# Fitting a minibinder to a bacterial C_GCAxxG_C_C family protein

The target, a bacterial C_GCAxxG_C_C family protein: MSFKDYLGIKDSLIPRLATGFGGGIGRKGSLCGAFTGSIMAIGMKIGRTDPKDKEAVAKVYGKCREFWDQFEKEFGSNVCYNITGFHLDNEEERQKWLASGGMEKCAAIVEKTAQMLCDFFNEIK

The starting design, a 72-residue minibinder: MKITEKQKKQLARLARRVFLIIAENLDEFASHSEAILLILSRPEEIIEAFAEEGITEEDILEAVEEYYRENR

Modelled complex:
């Protein structure tokens, strides 16, 4: 059995749907990719599968607002530029960000976000 | 439906390690969202692979590395 089958990447749009959200959406410094990736993961779990299911939409919106608030509480913001302090679409600033330990900080954000998301999923029925 | 504390730590560590693989092979900014989605979109399947198929973290990381190498 292929290891790709366990990740679901063989014939799926994951991770391809997530690529554009890097760098706060194409390095524009907007919503953090750890946050937007989490919103997509929430959608995978409880997203609307029946276009007539209005209650599913209300539930998803409510859960996304809850995760937004939790993310902001943990990191101070869910906006890439506010978290990093650097305009990552500028090469000189990107190099400063790298030199400042930015990669390690982003790795830590990913790890903590994953923990938060696991706890979040345990609360969803 | 019930991710244990041990499984949570395992998934979180895996997501961090996947992020670092992606960052080494691609622009680091695409990797947050991809890493989270790869590991946390269907965490039950990954947990099941560990428990029932004898799949290790390293096996998953190798698959991620192969995927990004093939699509660069």
């Amino acid at each position: 059995m292929s290891f790709k089958d366990y990740l679901g990447i063989k014939d799926s749009l994951i991770p391809r749907l997530a690529t554009g959200f890097g760098g706060g959406i194409g390095r524009k410094g907007s919503l953090c990719g750890a946050f937007t990736g989490s919103i997509m993961a929430i959608g995978m779990k409880i997203g609307r599968t029946d276009p007539k299911d209005k209650e599913a939409v209300a539930k998803v919106y409510g859960k996304c607002r809850e995760f937004w608030d939790q993310f902001e509480k943990e990191f101070g913001s869910n906006v890439c530029y506010n978290i990093t302090g650097f305009h990552l679409d500028n090469e000189e600033e990107r190099q400063k960000w790298l030199a400042s330990g930015g990669m390690e900080k982003c790795a830590a954000i990913v790890e903590k976000t994953a923990q938060m998301l696991c706890d979040f999923f345990n609360e969803i029925k | 439906m019930k991710i244990t504390e041990k499984q949570k730590k395992q998934l979180a560590r895996l997501a961090r390690r996947v992020f670092l693989i992606i960052a080494e092979n691609l622009d680091e900014f695409a990797s947050h969202s991809e890493a989270i989605l790869l590991i946390l979109s269907r965490p039950e399947e990954i947990i099941e692979a560990f428990a029932e198929e004898g799949i290790t973290e390293e096996d998953i990381l190798e698959a991620v590395e192969e995927y990004y190498r093939e699509n660069r």

The binder has four helices. Helix 1 follows the target helix bearing M103, V110 and C118, while helix 2 lies across a largely nonpolar surface including target A18, G33, G37 and L117. The loop between them reaches target R27 and R94, and helices 3 and 4 cover the target's N-terminal segment.

All structures and binding outcomes here are computer predictions, not measurements. Each trial makes substitutions in the reference, the best design so far.

## The connecting loop and helices 1 and 2

What do F29->Y and E53->L do, when binder F29 touches target G23, R27, L88 and R94, and binder E53 hydrogen-bonds to target Y6? Computed binding hardly moves, so the starting design remains the reference. The tyrosine meets only target G22 and R27, and the leucine still rests on target Y6, suggesting that the hydrogen bond there is dispensable.

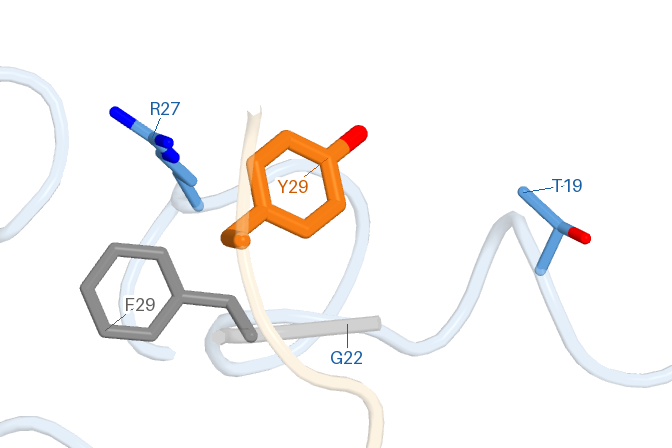
F29->Y near target T19, G22 and R27, with the old binder laid onto the new pose, the old side chain gray, the new one orange and target residues blue. These views use one predicted model apiece and draw its polar contacts as dashes; the text goes by what most predictions agree on, which may be fewer bonds.

Binder A15 grazes target V110 and A114, while binder S33 sits against target G33 and hydrogen-bonds to the backbone of target A18. What follows from A15->I and S33->T? The prediction is about level. Isoleucine settles against target V110 and A114, and threonine hydrogen-bonds to target G33 and T36, but contacts lost by binder L11 and E34 may offset this.

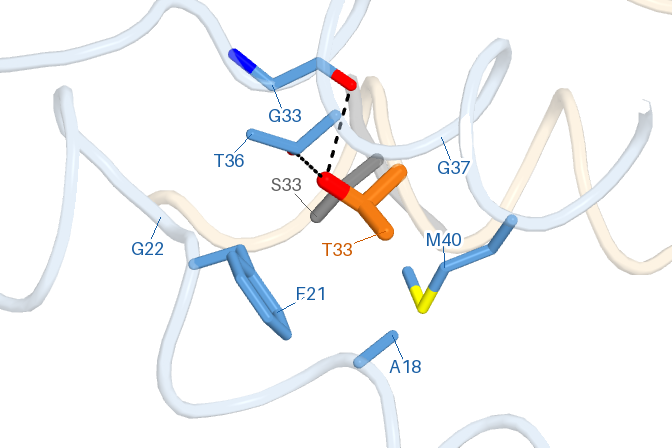
S33->T among target A18, F21, G33 and T36.

How do K8->S and V64->L fare, given that binder K8 lies along target Q115 and C118 and forms a salt bridge with target D119, while binder V64 just reaches target L7? Expected affinity is much the same. Serine keeps only target C118, and leucine meets target L7 and I9. The salt bridge may be worth little, or the added packing may compensate.

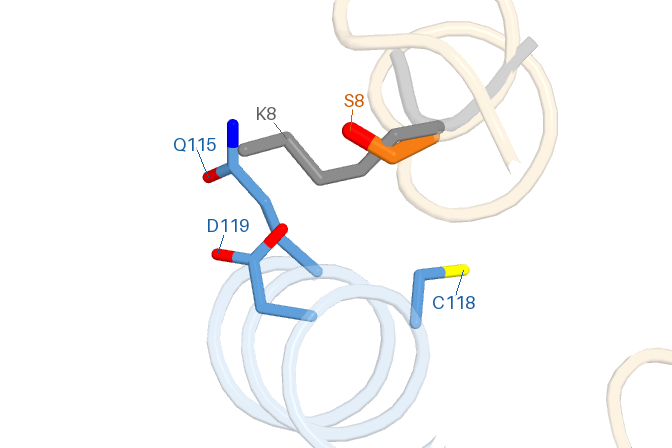
K8->S beside target Q115, C118 and D119.

Binder E28, in the loop, pairs with target R94 and touches target M103, while binder L40, in helix 2, rests on target A114 and L117. What happens with E28->N and L40->M? The design comes out ahead in the prediction and becomes the reference. Asparagine gives up the salt bridge but adds target L98, and methionine extends to target C118 and F121. Its long, flexible side chain plausibly fills this nonpolar patch better, though either substitution could be responsible.

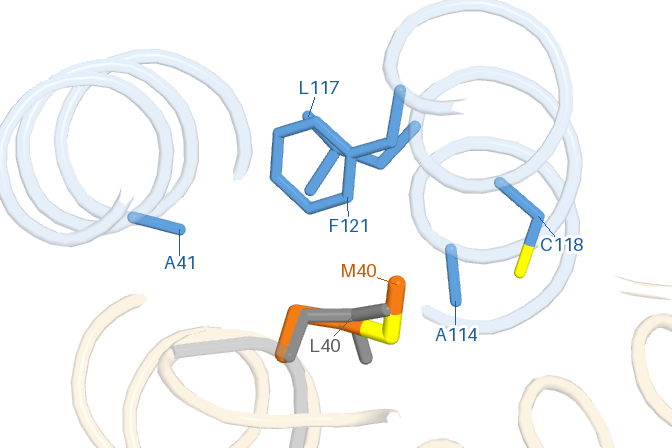
L40->M among target A114, L117, C118 and F121.

What about A12->Y and E34->L, where binder A12 faces target E111 and Q115, and binder E34 touches target P15 and A18 and hydrogen-bonds to target T19? Computed binding goes down, and both are dropped. Tyrosine adds target A114, while leucine trades target T19 for I14. The T19 bond also vanishes in earlier level trials, so its loss is an incomplete explanation; the bulky ring may crowd helix 1.

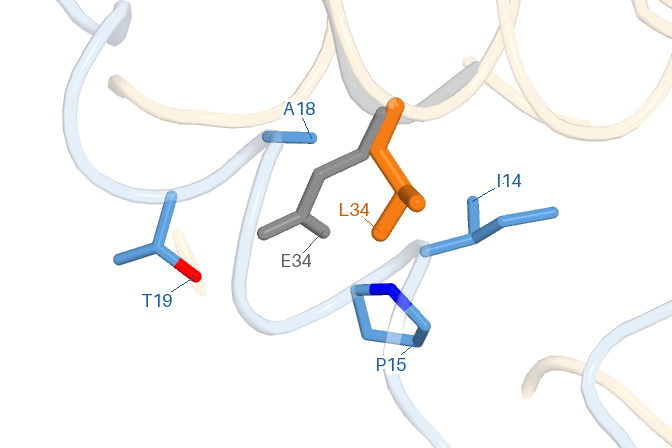
E34->L near target I14, P15, A18 and T19.

Binder L37 nestles among target I14, A18, M40 and A41, and binder A49 touches target Y6. How does the model respond to L37->Y and A49->F? It finds little difference. The tyrosine adds target L17 and M44, and the phenylalanine adds target S2 and F3. Contacts slip elsewhere, so the rings may redistribute packing without improving it.

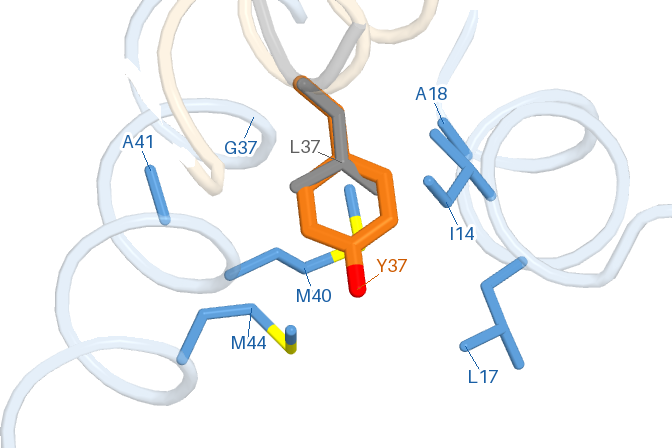
L37->Y among target I14, L17, M40 and M44.

Do A12->V and I60->V matter, with binder A12 against target E111 and Q115 and binder I60 against target F3? Predicted affinity holds steady. Binder V12 adds target A114 and binder V60 adds target L7, so both sites seem to accept a modest change in size.

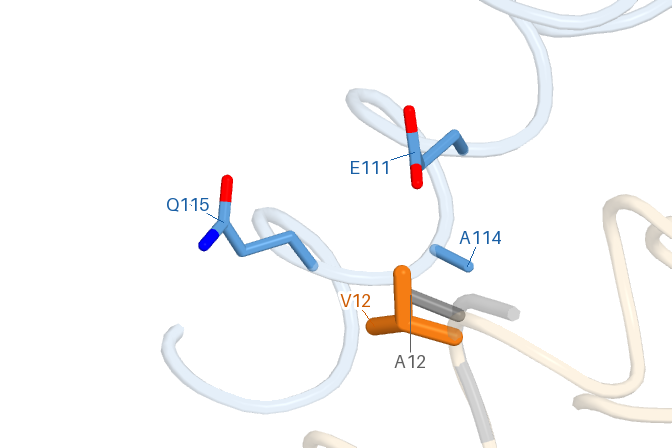
A12->V beside target E111, A114 and Q115.

## Helix 2 and its flanks

Just beyond helix 2, binder R42 hydrogen-bonds to the backbone of target L7, while binder I47 has no lasting target contact. What comes of R42->N and I47->L? The design is about as likely to bind, by the model, and the reference stands. Neither new residue engages the target steadily, which suggests that the arginine's bond contributes little.

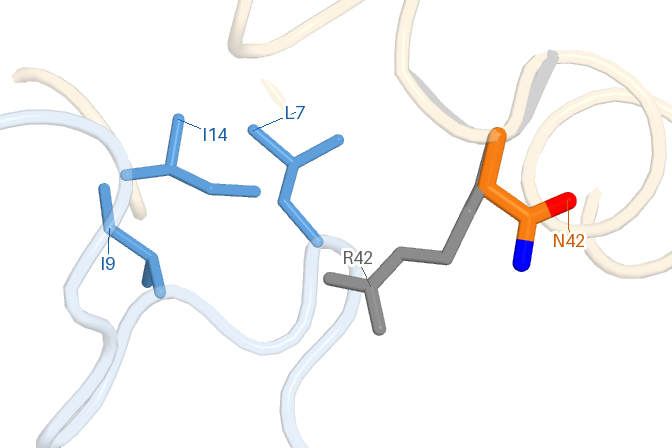
R42->N near target L7, I9 and I14.

What if A12->V, facing target E111 and Q115, accompanies S33->E, replacing a serine bonded to the backbones of target A18 and G33? Computed binding is essentially unchanged. Valine again reaches target A114, while glutamate touches target F21 and hydrogen-bonds to the backbone of target G22. That polar partner may make its charge tolerable.

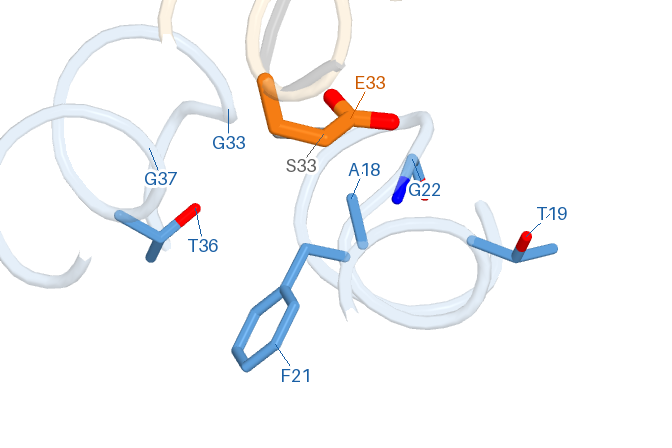
S33->E among target A18, F21, G22 and G33.

Binder K8 pairs with target D119, and binder F19 spreads over target M103, C106, A107 and V110. Where do K8->F and F19->V lead? The design comes out far behind in the prediction. Binder F8 touches target C118 and N122, while valine loses target M103 and C106. Since serine at position 8 is tolerated, the missing ring at 19 is the likelier cause, although the new ring at 8 may also contribute.

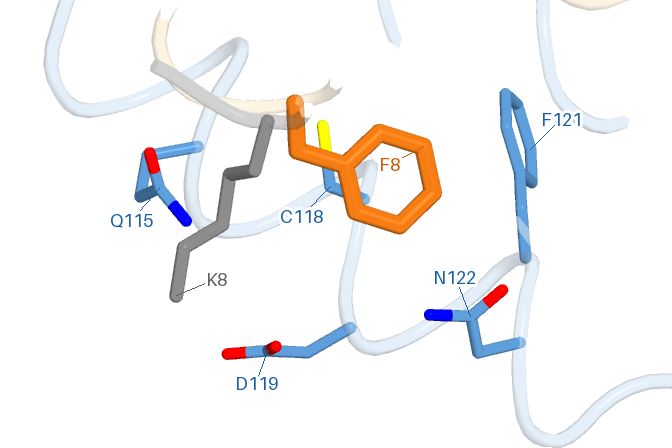
K8->F near target C118, D119 and N122.

What is the effect of I3->F and H32->Y, when binder I3 contacts target C118 and N122, and binder H32 lies against target G33, A34, C106 and V110? The prediction barely shifts. Phenylalanine adds target F121, and tyrosine exchanges target V110 for C32, so one ring can apparently stand in for another at binder position 32.

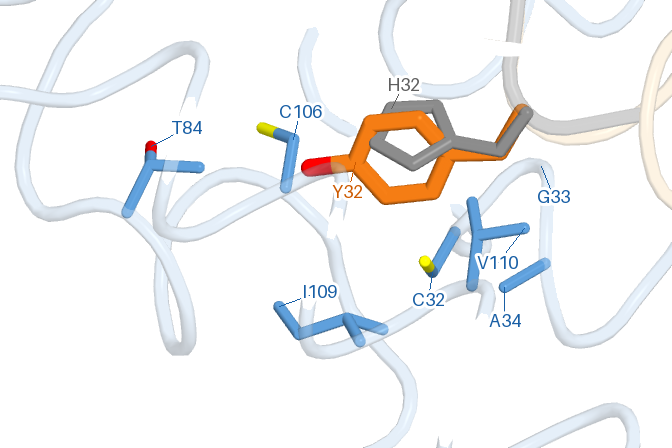
H32->Y among target C32, G33, C106 and V110.

Binder A35 skims target V110, and binder E70 forms a salt bridge with target K4. How do A35->E and E70->G compare with the reference? They come out about even in the prediction. The new glutamate leans on target V110, but the salt bridge disappears and binder H32 loses much of its packing. The contacts do not explain why this costs so little.

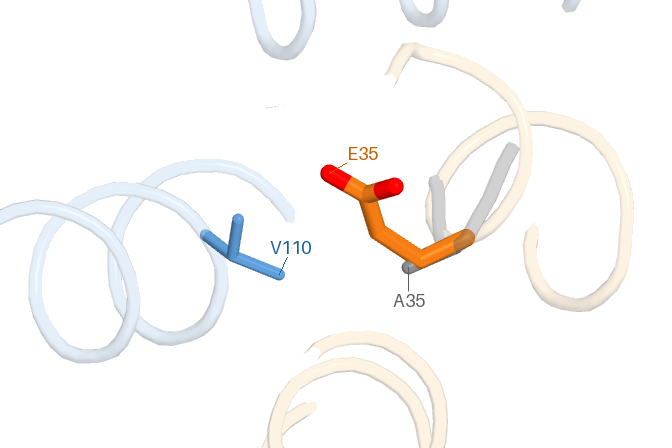
A35->E beside target V110.

What do M40->R and Y67->K bring, with binder M40 set among target A114, L117, C118 and F121, and binder Y67 on target P15? They are expected to reduce affinity sharply. Lysine finds target I9 and hydrogen-bonds to target S12, but arginine only brushes target A41 and F121. Burying a charge is costly, so arginine probably abandons the patch that leucine and methionine fill, though the lysine's share is unknown.

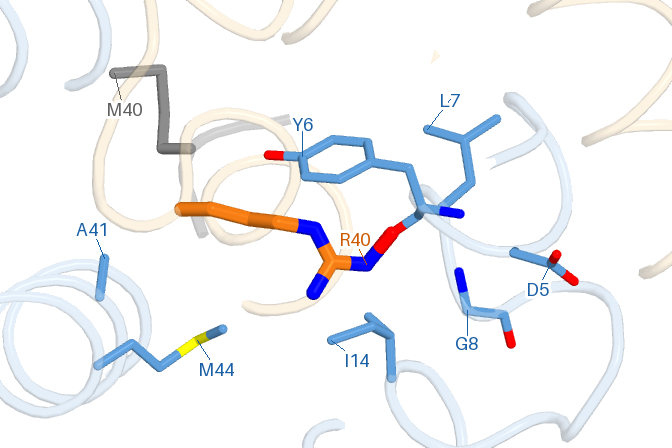
M40->R with target L7, I14, A41 and M44.

Binder K8 meets target Q115, C118 and D119, whereas binder V64 now has no regular partner on the target. What results from K8->S and V64->T? Computed binding stays about where it was. Serine retains target C118 and threonine scarcely reaches target I9. With little new packing to compensate, the salt bridge to target D119 looks expendable.

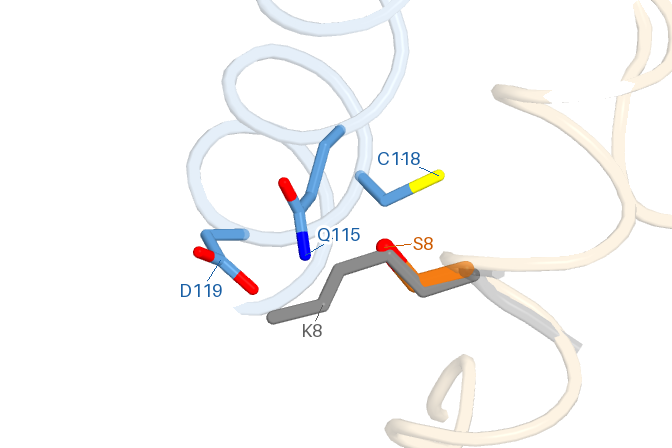
K8->S with target Q115, C118 and D119.

How about A12->M, opposite target E111 and Q115, together with S33->N, where serine bonds to target A18 and G33? Neither is kept, as predicted affinity is similar. Methionine adds target A114, and asparagine trades the bond to target A18 for one to target T36, apparently an even exchange.

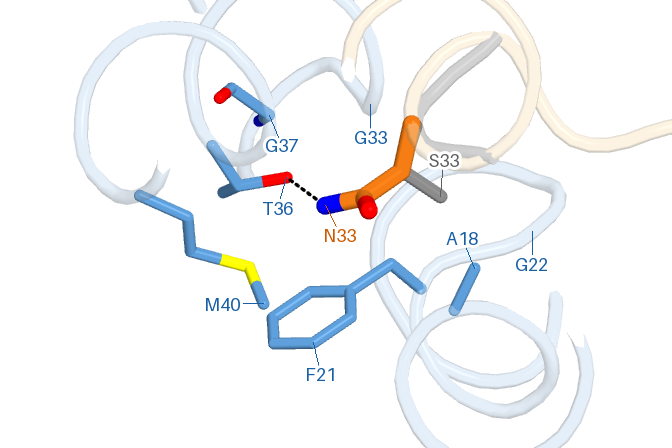
S33->N among target A18, F21, G33 and T36.

## From the connecting loop to the target's N-terminal segment

In the current reference, binder F29 touches only target R27, and binder I47 makes no firm target contact. What do F29->Y and I47->L do here? Computed binding goes up, and both enter the reference. Tyrosine hydrogen-bonds to target R27, E91 and R94, while leucine remains out of steady contact. A hydroxyl suits this charged patch, making tyrosine the likelier contributor. The same substitution forms no such bonds in the first trial, so it may depend on its context, perhaps the neighboring binder N28.

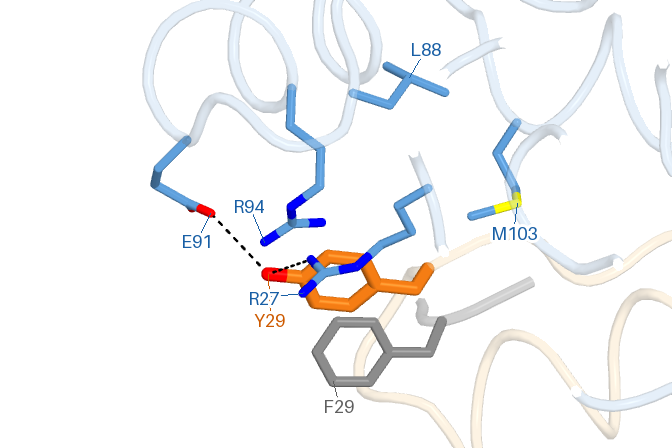
F29->Y among target R27, E91 and R94.

What follows S33->L and E45->V, when binder S33 bonds to target A18 beside target F21 and G33, and binder E45 lightly meets target M1, D5 and Y6? The design is less likely to bind, by the model. Valine rests on target Y6, and leucine adds target T36, G37 and M40 but makes no hydrogen bond. Every tolerated residue at binder position 33 makes one, so polarity may matter more than added packing, though valine could share the cost.

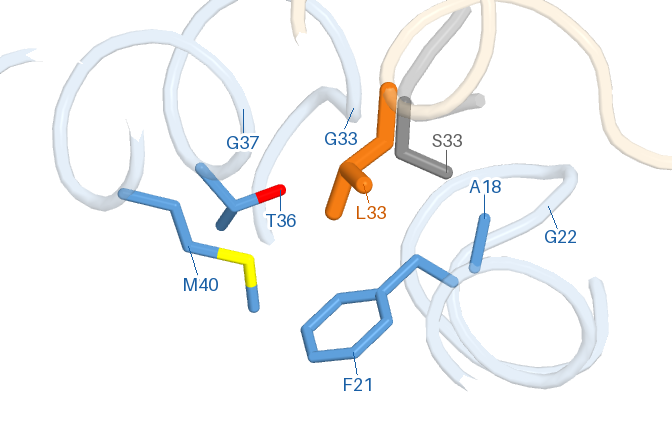
S33->L among target A18, F21, T36 and M40.

Binder I39 and Y68 make only glancing contact, with target L7 and P15 respectively. Does anything change with I39->V and Y68->F? Expected affinity is about equal. Neither new side chain holds on to the target, consistent with both positions being marginal to the interface.

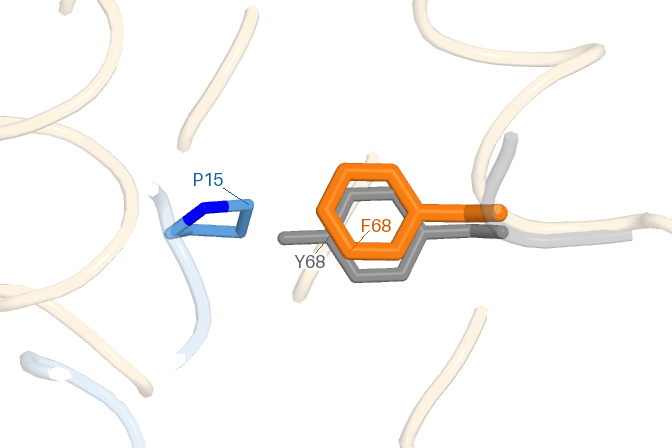
Y68->F near target P15.

What happens with L38->W and E45->V, given that binder L38 sits on target I9 and P15 and binder E45 hovers near target M1, D5 and Y6? The pair falls behind in the prediction. Tryptophan swaps target I9 for L7, and valine again meets target Y6. The large ring may fit poorly, but E45->V appears in both recent setbacks and could contribute to each.

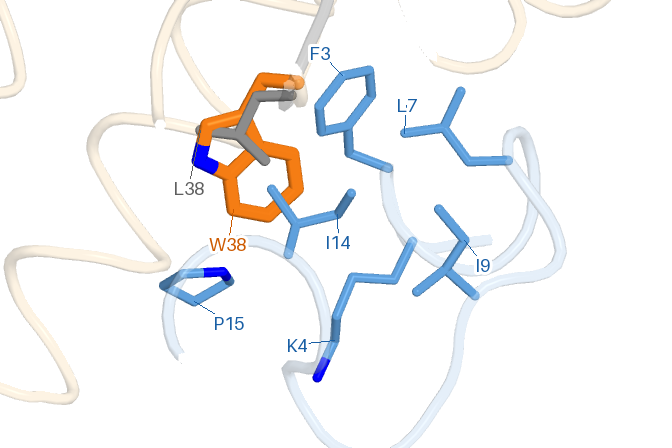
L38->W near target L7, I9 and P15.

## The whole interface

The best design in the prediction carries E28->N, F29->Y, L40->M and I47->L: MKITEKQKKQLARLARRVFLIIAENLDNYASHSEAILLIMSRPEEILEAFAEEGITEEDILEAVEEYYRENR

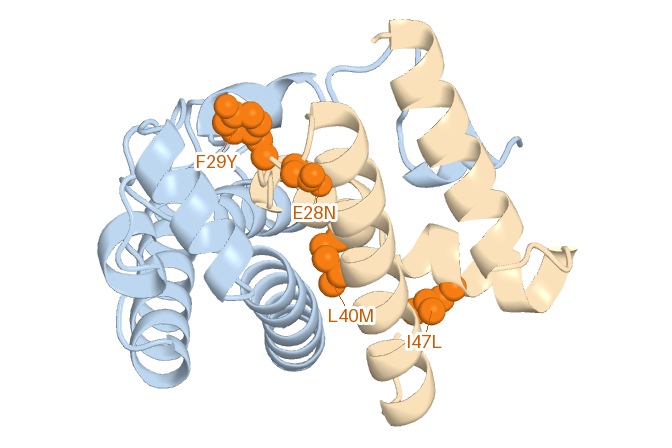
The final complex, with the target pale blue, the binder pale orange and side chains that differ from the start as orange spheres.

Because the substitutions come in pairs, preferences at single positions are inferences. The predictions favor a nonpolar core, with an aromatic ring at binder position 19 over target M103 to V110, and a flexible hydrophobic residue such as methionine at binder position 40 against target A114, L117 and F121. Binder H32, I36, L37 and L38 complete this surface, with tyrosine tolerated at 32 and 37.

They also favor well-placed polar groups: a hydrogen-bonding residue at binder position 33, and asparagine at 28 beside a tyrosine at 29 that reaches target R27, E91 and R94. The outlying polar contacts of binder K8, R42 and E53 appear replaceable.

Above all, the predictions argue against shrinking binder F19 or placing a charge at position 40. Less certainly, they discourage leucine at binder positions 33 and 34, large rings at 12 and 38, and valine at 45.